Student: The target is a transglycosylase SLT domain-containing protein from Gammaproteobacteria, and the starting design is a 70-residue minibinder.

Target: MKVSCLLFLLLFSVSSFGSDCFDKAGRDYHIDPDLLRAIAFRESSHRDTALNVKSQQEYAVGRMQIHSQNFAHLADFGITPQNLYADGCLNIYTGAYYLAIAFKRWGVNWDAVGAYNAGFKKDDKQDMKRRQYAQEVNKIYMSYKNSK

Starting design: QMSATLKQYKEFIKFILKKQNPNSEDMESLVEQLEEAFEAFINGKDDDDDDDEDIQDFLETILEAFGLNQ

How does the design sit on the target?

Tutor: Mostly through its first helix. Binder F12 lies among the target's L74, F77, I79, Y93, T94 and Y97, while binder F15 rests against K24, C89, L90 and Y93. Binder Q8 meets target Y29 and A100, and binder K19 forms a salt bridge with target D87. From the third helix, L63 reaches target D76 and F77. All the structures and binding outcomes we discuss come from computation, not from measurement.

Student: Binder E60, in the third helix, has no lasting contact with the target. What does E60K do?

Tutor: The mutant is predicted to bind better and becomes the current lead. K60 makes no lasting contact either, though binder S3 gains a hydrogen bond to target K104. The binder is rich in acidic residues, so easing its negative charge may help, but the contacts offer no direct explanation.

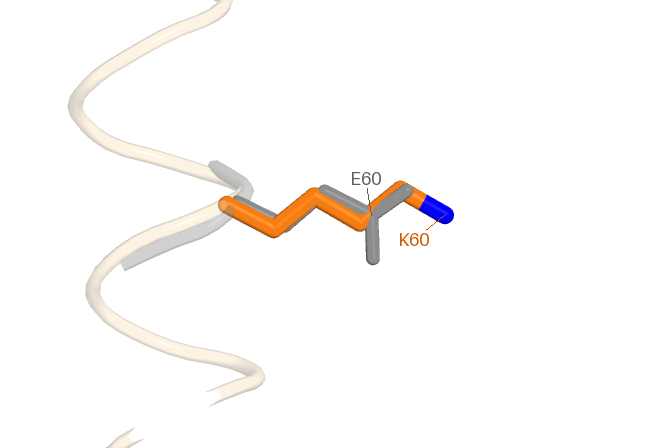
E60K, with no target residue near enough to draw; in the close-ups the old side chain is gray, the new one orange and target residues blue. The close-ups each come from a single predicted structure, whose polar contacts are dashed; only those that persist from model to model count as bonds in the text.

Student: K7, in the binder's first helix, hydrogen-bonds to target H30. What about K7I?

Tutor: This one is predicted to bind worse than the current lead, and its placement on the target is uncertain. Isoleucine is short, branched and unable to form side-chain hydrogen bonds, which may suit this polar spot poorly.

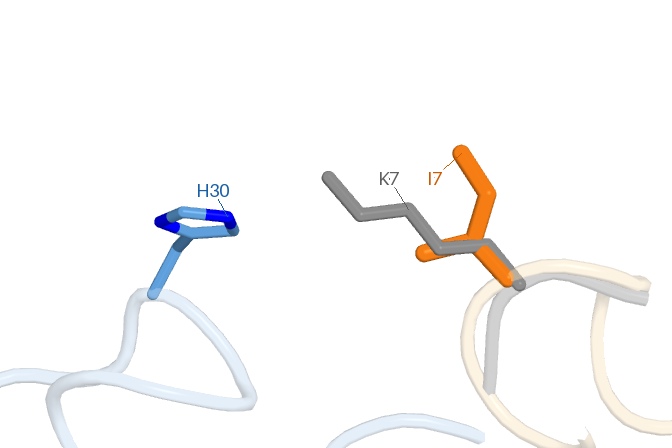
K7I beside target H30.

Student: Binder F15 lies against target K24, C89, L90 and Y93. How does F15Y compare?

Tutor: Predicted binding is about the same, so F15 stays. The tyrosine keeps target L90 and Y93 but loses K24 and C89. The shared aromatic ring probably does the essential work, with no net benefit from the hydroxyl.

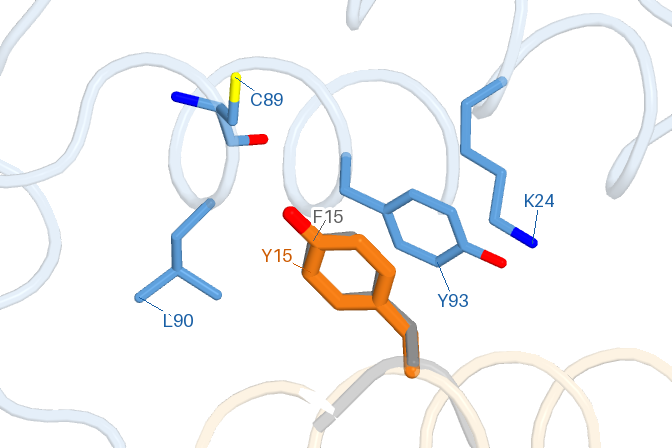
F15Y with target K24, C89, L90 and Y93.

Student: Binder E11 touches target Y29 and sits near D28, another negative charge. What happens with E11R?

Tutor: The mutant is predicted to bind worse. R11 keeps the contact with target Y29 and hydrogen-bonds to the backbone of D28, but binder K7 loses its bond to target H30. Arginine may disturb the neighbouring lysine. In any case, reversing an apparently awkward charge is not enough.

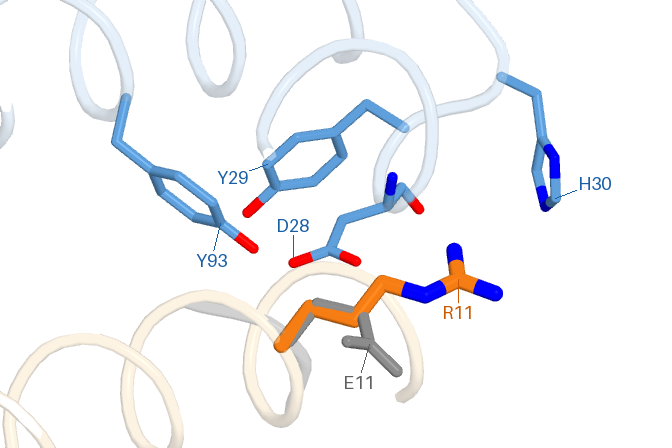
E11R with target D28, Y29, H30 and Y93.

Student: And E11F, at that same position by target D28 and Y29?

Tutor: It too is predicted to bind worse, and it has no reliable docking arrangement. Both replacements remove the negative charge and add bulk. Glutamate may fit the space better or support the binder's own helix, perhaps by pairing with its K7.

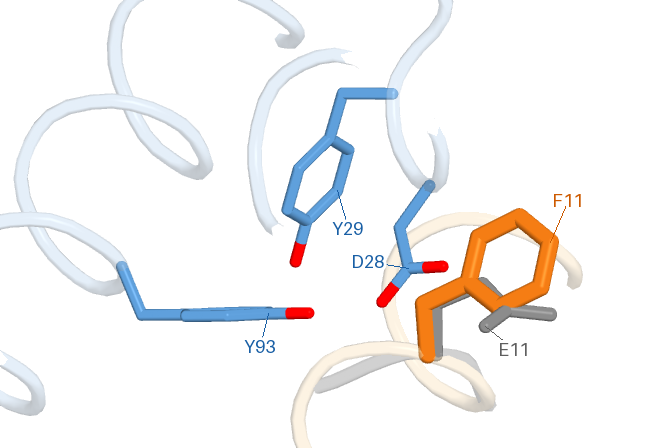
E11F with target D28, Y29 and Y93.

Student: What about F15M, replacing the binder ring that meets target K24, C89, L90 and Y93?

Tutor: Predicted binding is far worse, and the model cannot place the binder with confidence. Methionine is hydrophobic, but flexible and without a flat face. Since tyrosine is tolerated, this patch seems to call for an aromatic ring.

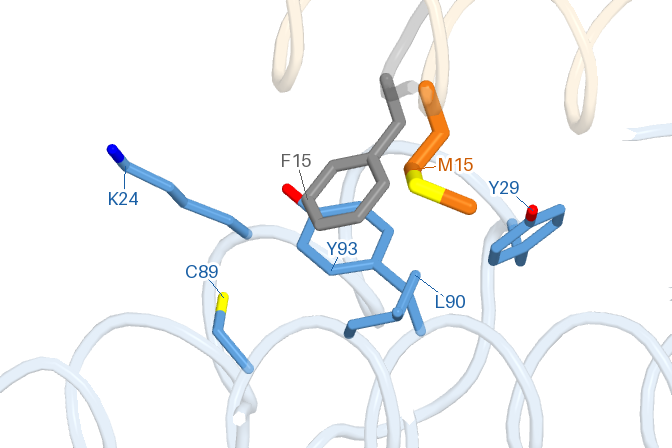
F15M with target K24, Y29, C89, L90 and Y93.

Student: Back at binder K7, with its hydrogen bond to target H30, how does K7R fare?

Tutor: It comes out level with the current lead in the prediction and is not kept. R7 preserves the bond to target H30 and adds one to the backbone of D28. Taken with K7I, this suggests that a long, polar side chain suits the position, though an extra hydrogen bond need not bring a gain.

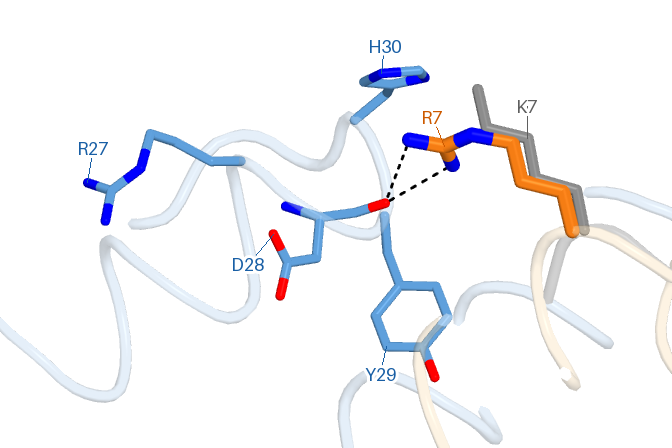
K7R with target R27, D28, Y29 and H30.

Student: Binder L63 rests on target D76 and F77, and N69, in the binder's end loop, brushes A75 and D76. What does L63K+N69R give?

Tutor: The pair is predicted to bind worse, with no dependable placement. Positive charges near target D76 might look attractive, but lysine also replaces a hydrophobic partner of F77. That could be the cost, although neither mutation is tested alone.

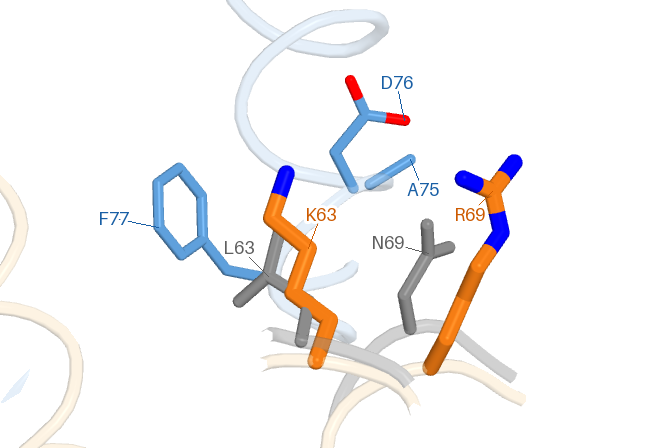
L63K+N69R with target A75, D76 and F77.

Student: In the binder's first helix, T5 touches target K104 and I13 touches F77. What of T5Q+I13W?

Tutor: This mutant is predicted to bind far worse, and how it docks is unclear. Tryptophan may be too large for the space beside target F77, but its effect cannot be separated from that of T5Q.

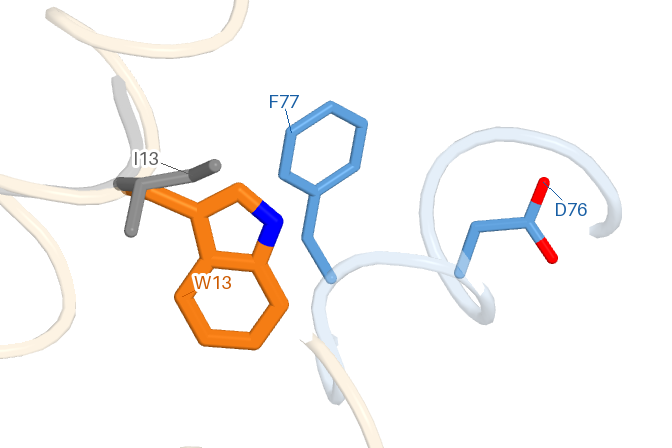
I13W, from T5Q+I13W, with target D76 and F77.

Student: Binder Q20, late in the first helix, has no consistent partner on the target. How does Q20R do?

Tutor: It is predicted to bind better and becomes the current lead, carrying E60K with it. R20 hydrogen-bonds to the backbone of target F77 and G78 and lies against G78. Arginine's reach and hydrogen-bond donors probably suit the backbone carbonyls where that target helix gives way to a loop. The gain comes even though binder F15 loses touch with target K24, and binder L63 with target D76.

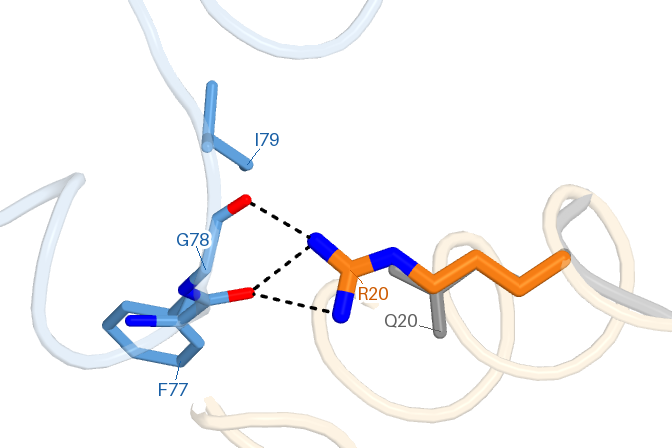
Q20R with target F77, G78 and I79.

Student: D52, in the binder's third helix, makes no regular target contact. What about D52E?

Tutor: The prediction is essentially unchanged, and D52 stays. E52 also lies away from the interface, though binder E11 gains a backbone hydrogen bond to target Y93. Keeping the same charge at a remote position plausibly changes little.

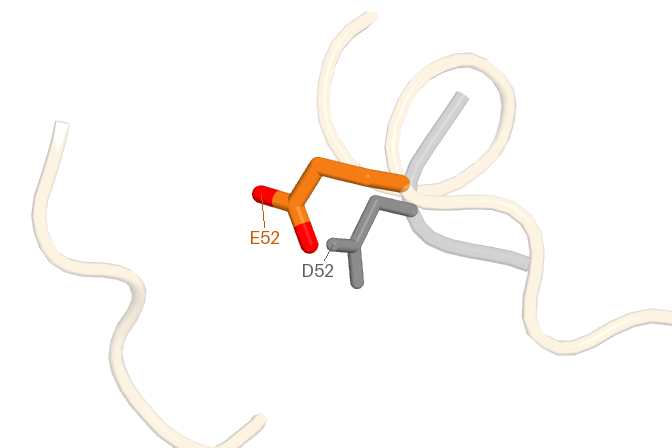
D52E, with no target residue near enough to draw.

Student: In the current lead, binder N69 grazes target D76, F77 and G78. What does N69D do?

Tutor: It is predicted to bind about as well, and is not adopted. D69 skims the same target residues plus A75. Binder F15 regains target K24, while binder K7 loses its bond to target H30, so that bond alone probably does not explain the K7I result.

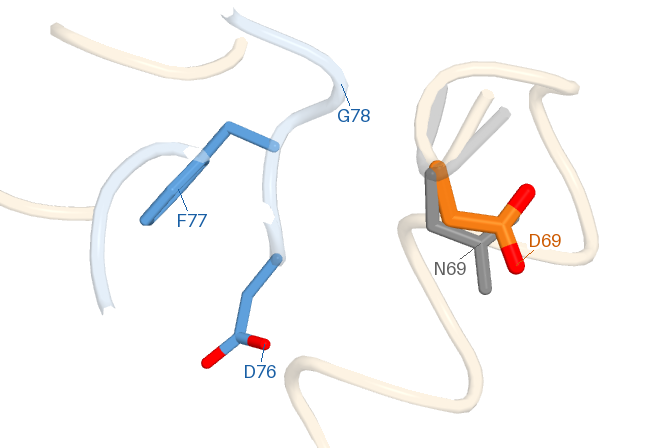
N69D with target D76, F77 and G78.

Student: Q1, at the binder's tip, has no stable contact with the target. And Q1F?

Tutor: That mutant is predicted to bind worse. The ring finds no steady partner, and two hydrogen bonds go: binder S3 to target K104, and a backbone link from binder L68 to target G78. The binder may shift a little, but the contacts do not show why.

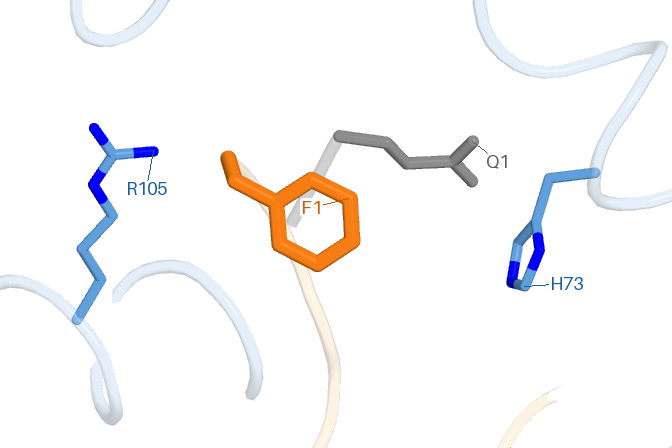
Q1F with target H73 and R105.

Student: Binder Y9 now leans on target F77 and Y97. What happens with Y9G?

Tutor: The model predicts far worse binding and gives no trustworthy placement. Glycine removes the side chain altogether and makes the backbone more flexible, so it may loosen the helix that carries most of the interface.

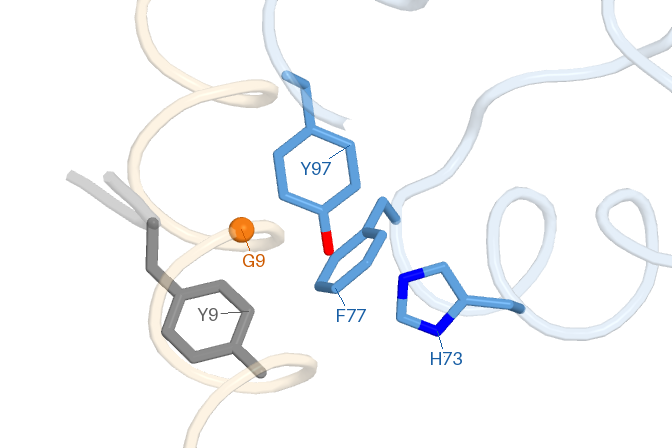
Y9G with target H73, F77 and Y97.

Student: A65, in the binder's third helix, has no persistent target contact. How does A65K compare?

Tutor: It is predicted to bind better, and joins E60K and Q20R in the current lead. K65 has no persistent contact either, so the interface does not account for the gain. Like E60K, it makes an acidic binder less negative, which might help its fold or its long-range electrostatics.

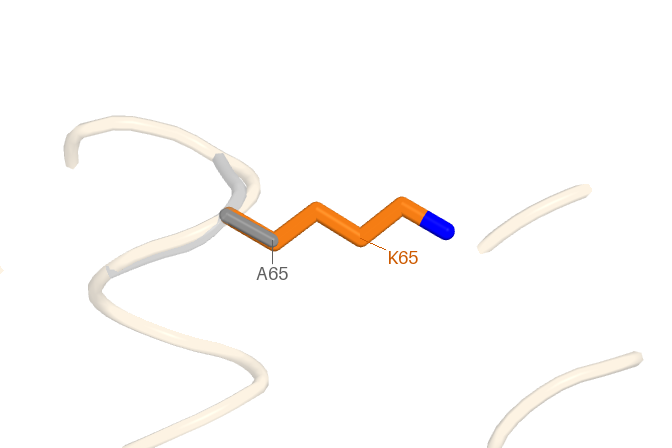
A65K, with no target residue near enough to draw.

Student: Binder Q8 touches target Y29 and A100, with a backbone hydrogen bond to Y29 and another bond to the backbone of A100. Binder I16 lies against target F77 and I79. What about Q8I+I16L?

Tutor: Together they are predicted to bind better, and both enter the current lead. I8 gives up the hydrogen bond to target A100 but keeps the other contacts and extends to Y97, I101 and K104. L16 still meets target F77 and I79. Binder A4 loses target Y97 and I101, and binder S3 loses a backbone bond to target K104. Isoleucine may fill this largely hydrophobic patch better, while leucine favors a helix, but neither mutation can be credited alone.

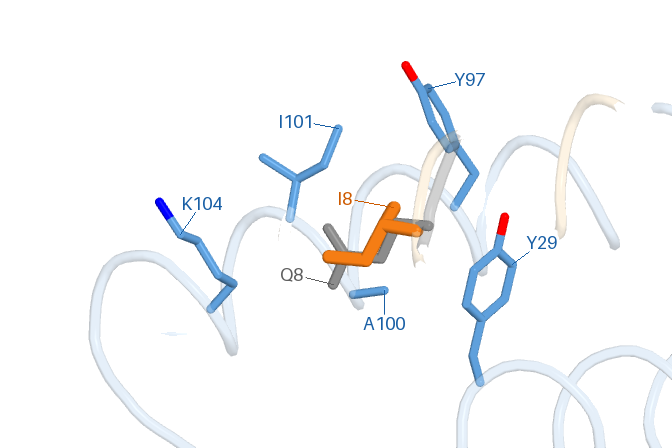
Q8I, from Q8I+I16L, with target Y29, Y97, A100, I101 and K104.

Student: In this lead, binder Y9 touches only target Y97. What does Y9N give?

Tutor: There is no real change in predicted binding, so Y9 stays. N9 replaces the ring contact with a hydrogen bond to target Y97. The ring thus seems dispensable here, which fits the idea that glycine upsets the helix, although Y9G is made in an earlier lead.

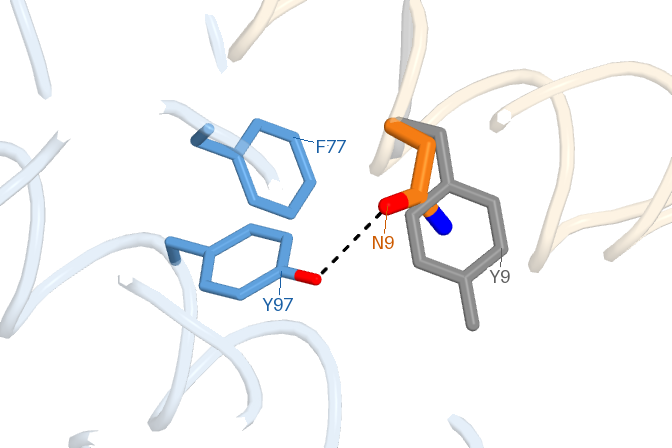
Y9N with target F77 and Y97.

Student: Binder N69 now lightly touches target A75, D76, F77 and G78. How does N69D fare in this background?

Tutor: Again the mutant is predicted to bind about equally well, and it is left out. D69 makes the same glancing contacts, probably too slight for its charge to matter.

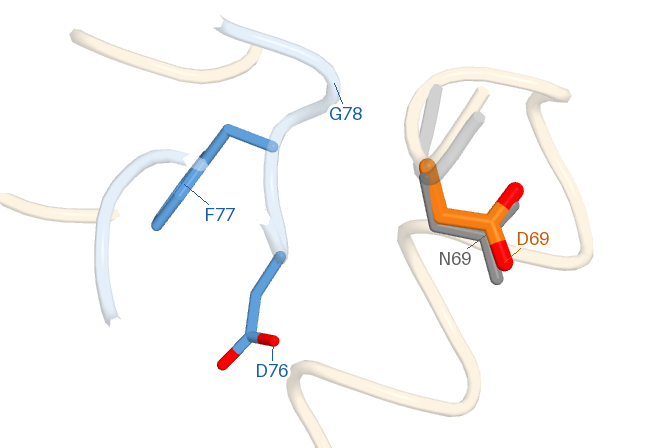
N69D in the newer lead, with target D76, F77 and G78.

Student: Binder I13 rests on target F77, while E64, in the third helix, has no regular target partner. What about I13V+E64S?

Tutor: Predicted binding holds about steady, and neither mutation is kept. V13 only grazes target F77 and S64 finds no partner, but binder L59 now reaches F77, perhaps making up for the smaller side chain. Removing a negative charge brings no evident gain in this pair, so charge is not a dependable rule.

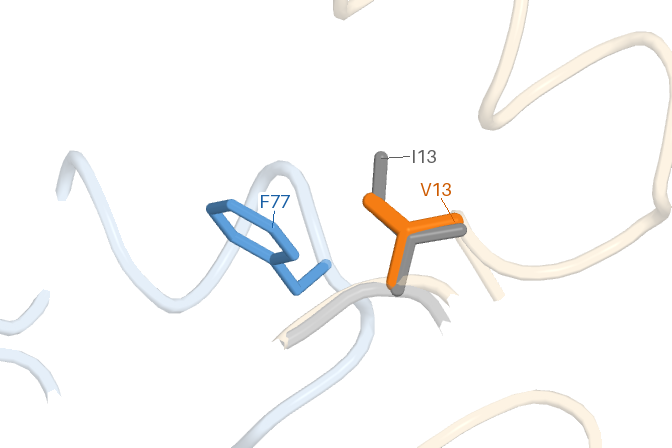
I13V, from I13V+E64S, with target F77.

Student: Which design comes out best overall?

Tutor: The one carrying Q8I+I16L+Q20R+E60K+A65K. It is predicted to bind far better than the starting design, and its interface is modelled with confidence.

Final design: QMSATLKIYKEFIKFLLKKRNPNSEDMESLVEQLEEAFEAFINGKDDDDDDDEDIQDFLKTILEKFGLNQ

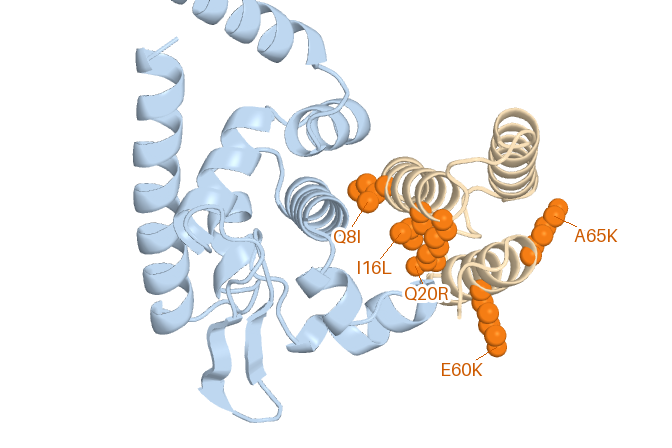
The whole final complex, with the target pale blue, the binder pale orange and the side chains that differ from the start as orange spheres.

Student: So what does this target want from a binder?

Tutor: The predictions favor a well-formed helix with a hydrophobic face. Binder F12, never varied here, sits at its centre among target L74, F77, I79, Y93, T94 and Y97. Position 15 needs an aromatic ring against target L90 and Y93. Isoleucine at 8 and leucine at 16 are favored as a pair, the first spanning target Y29, Y97, A100 and I101, the second meeting F77 and I79. Moderately sized hydrophobic residues at binder 13 and 63 also cover target F77.

Around that core, the predictions favor arginine at binder 20 for the backbone of target F77 and G78, lysine or arginine at 7 near target H30, and glutamate at 11 despite nearby target D28. Binder K19 keeps its salt bridge to target D87, though its worth is untested. Lysines at binder 60 and 65 are favored without direct contact.

They argue against methionine at binder 15, glycine at 9, isoleucine at 7, arginine or phenylalanine at 11, and phenylalanine at 1. T5Q+I13W and L63K+N69R are also disfavored, though only as pairs. Both alter the binder's contact with target F77, so bulk or charge there calls for caution.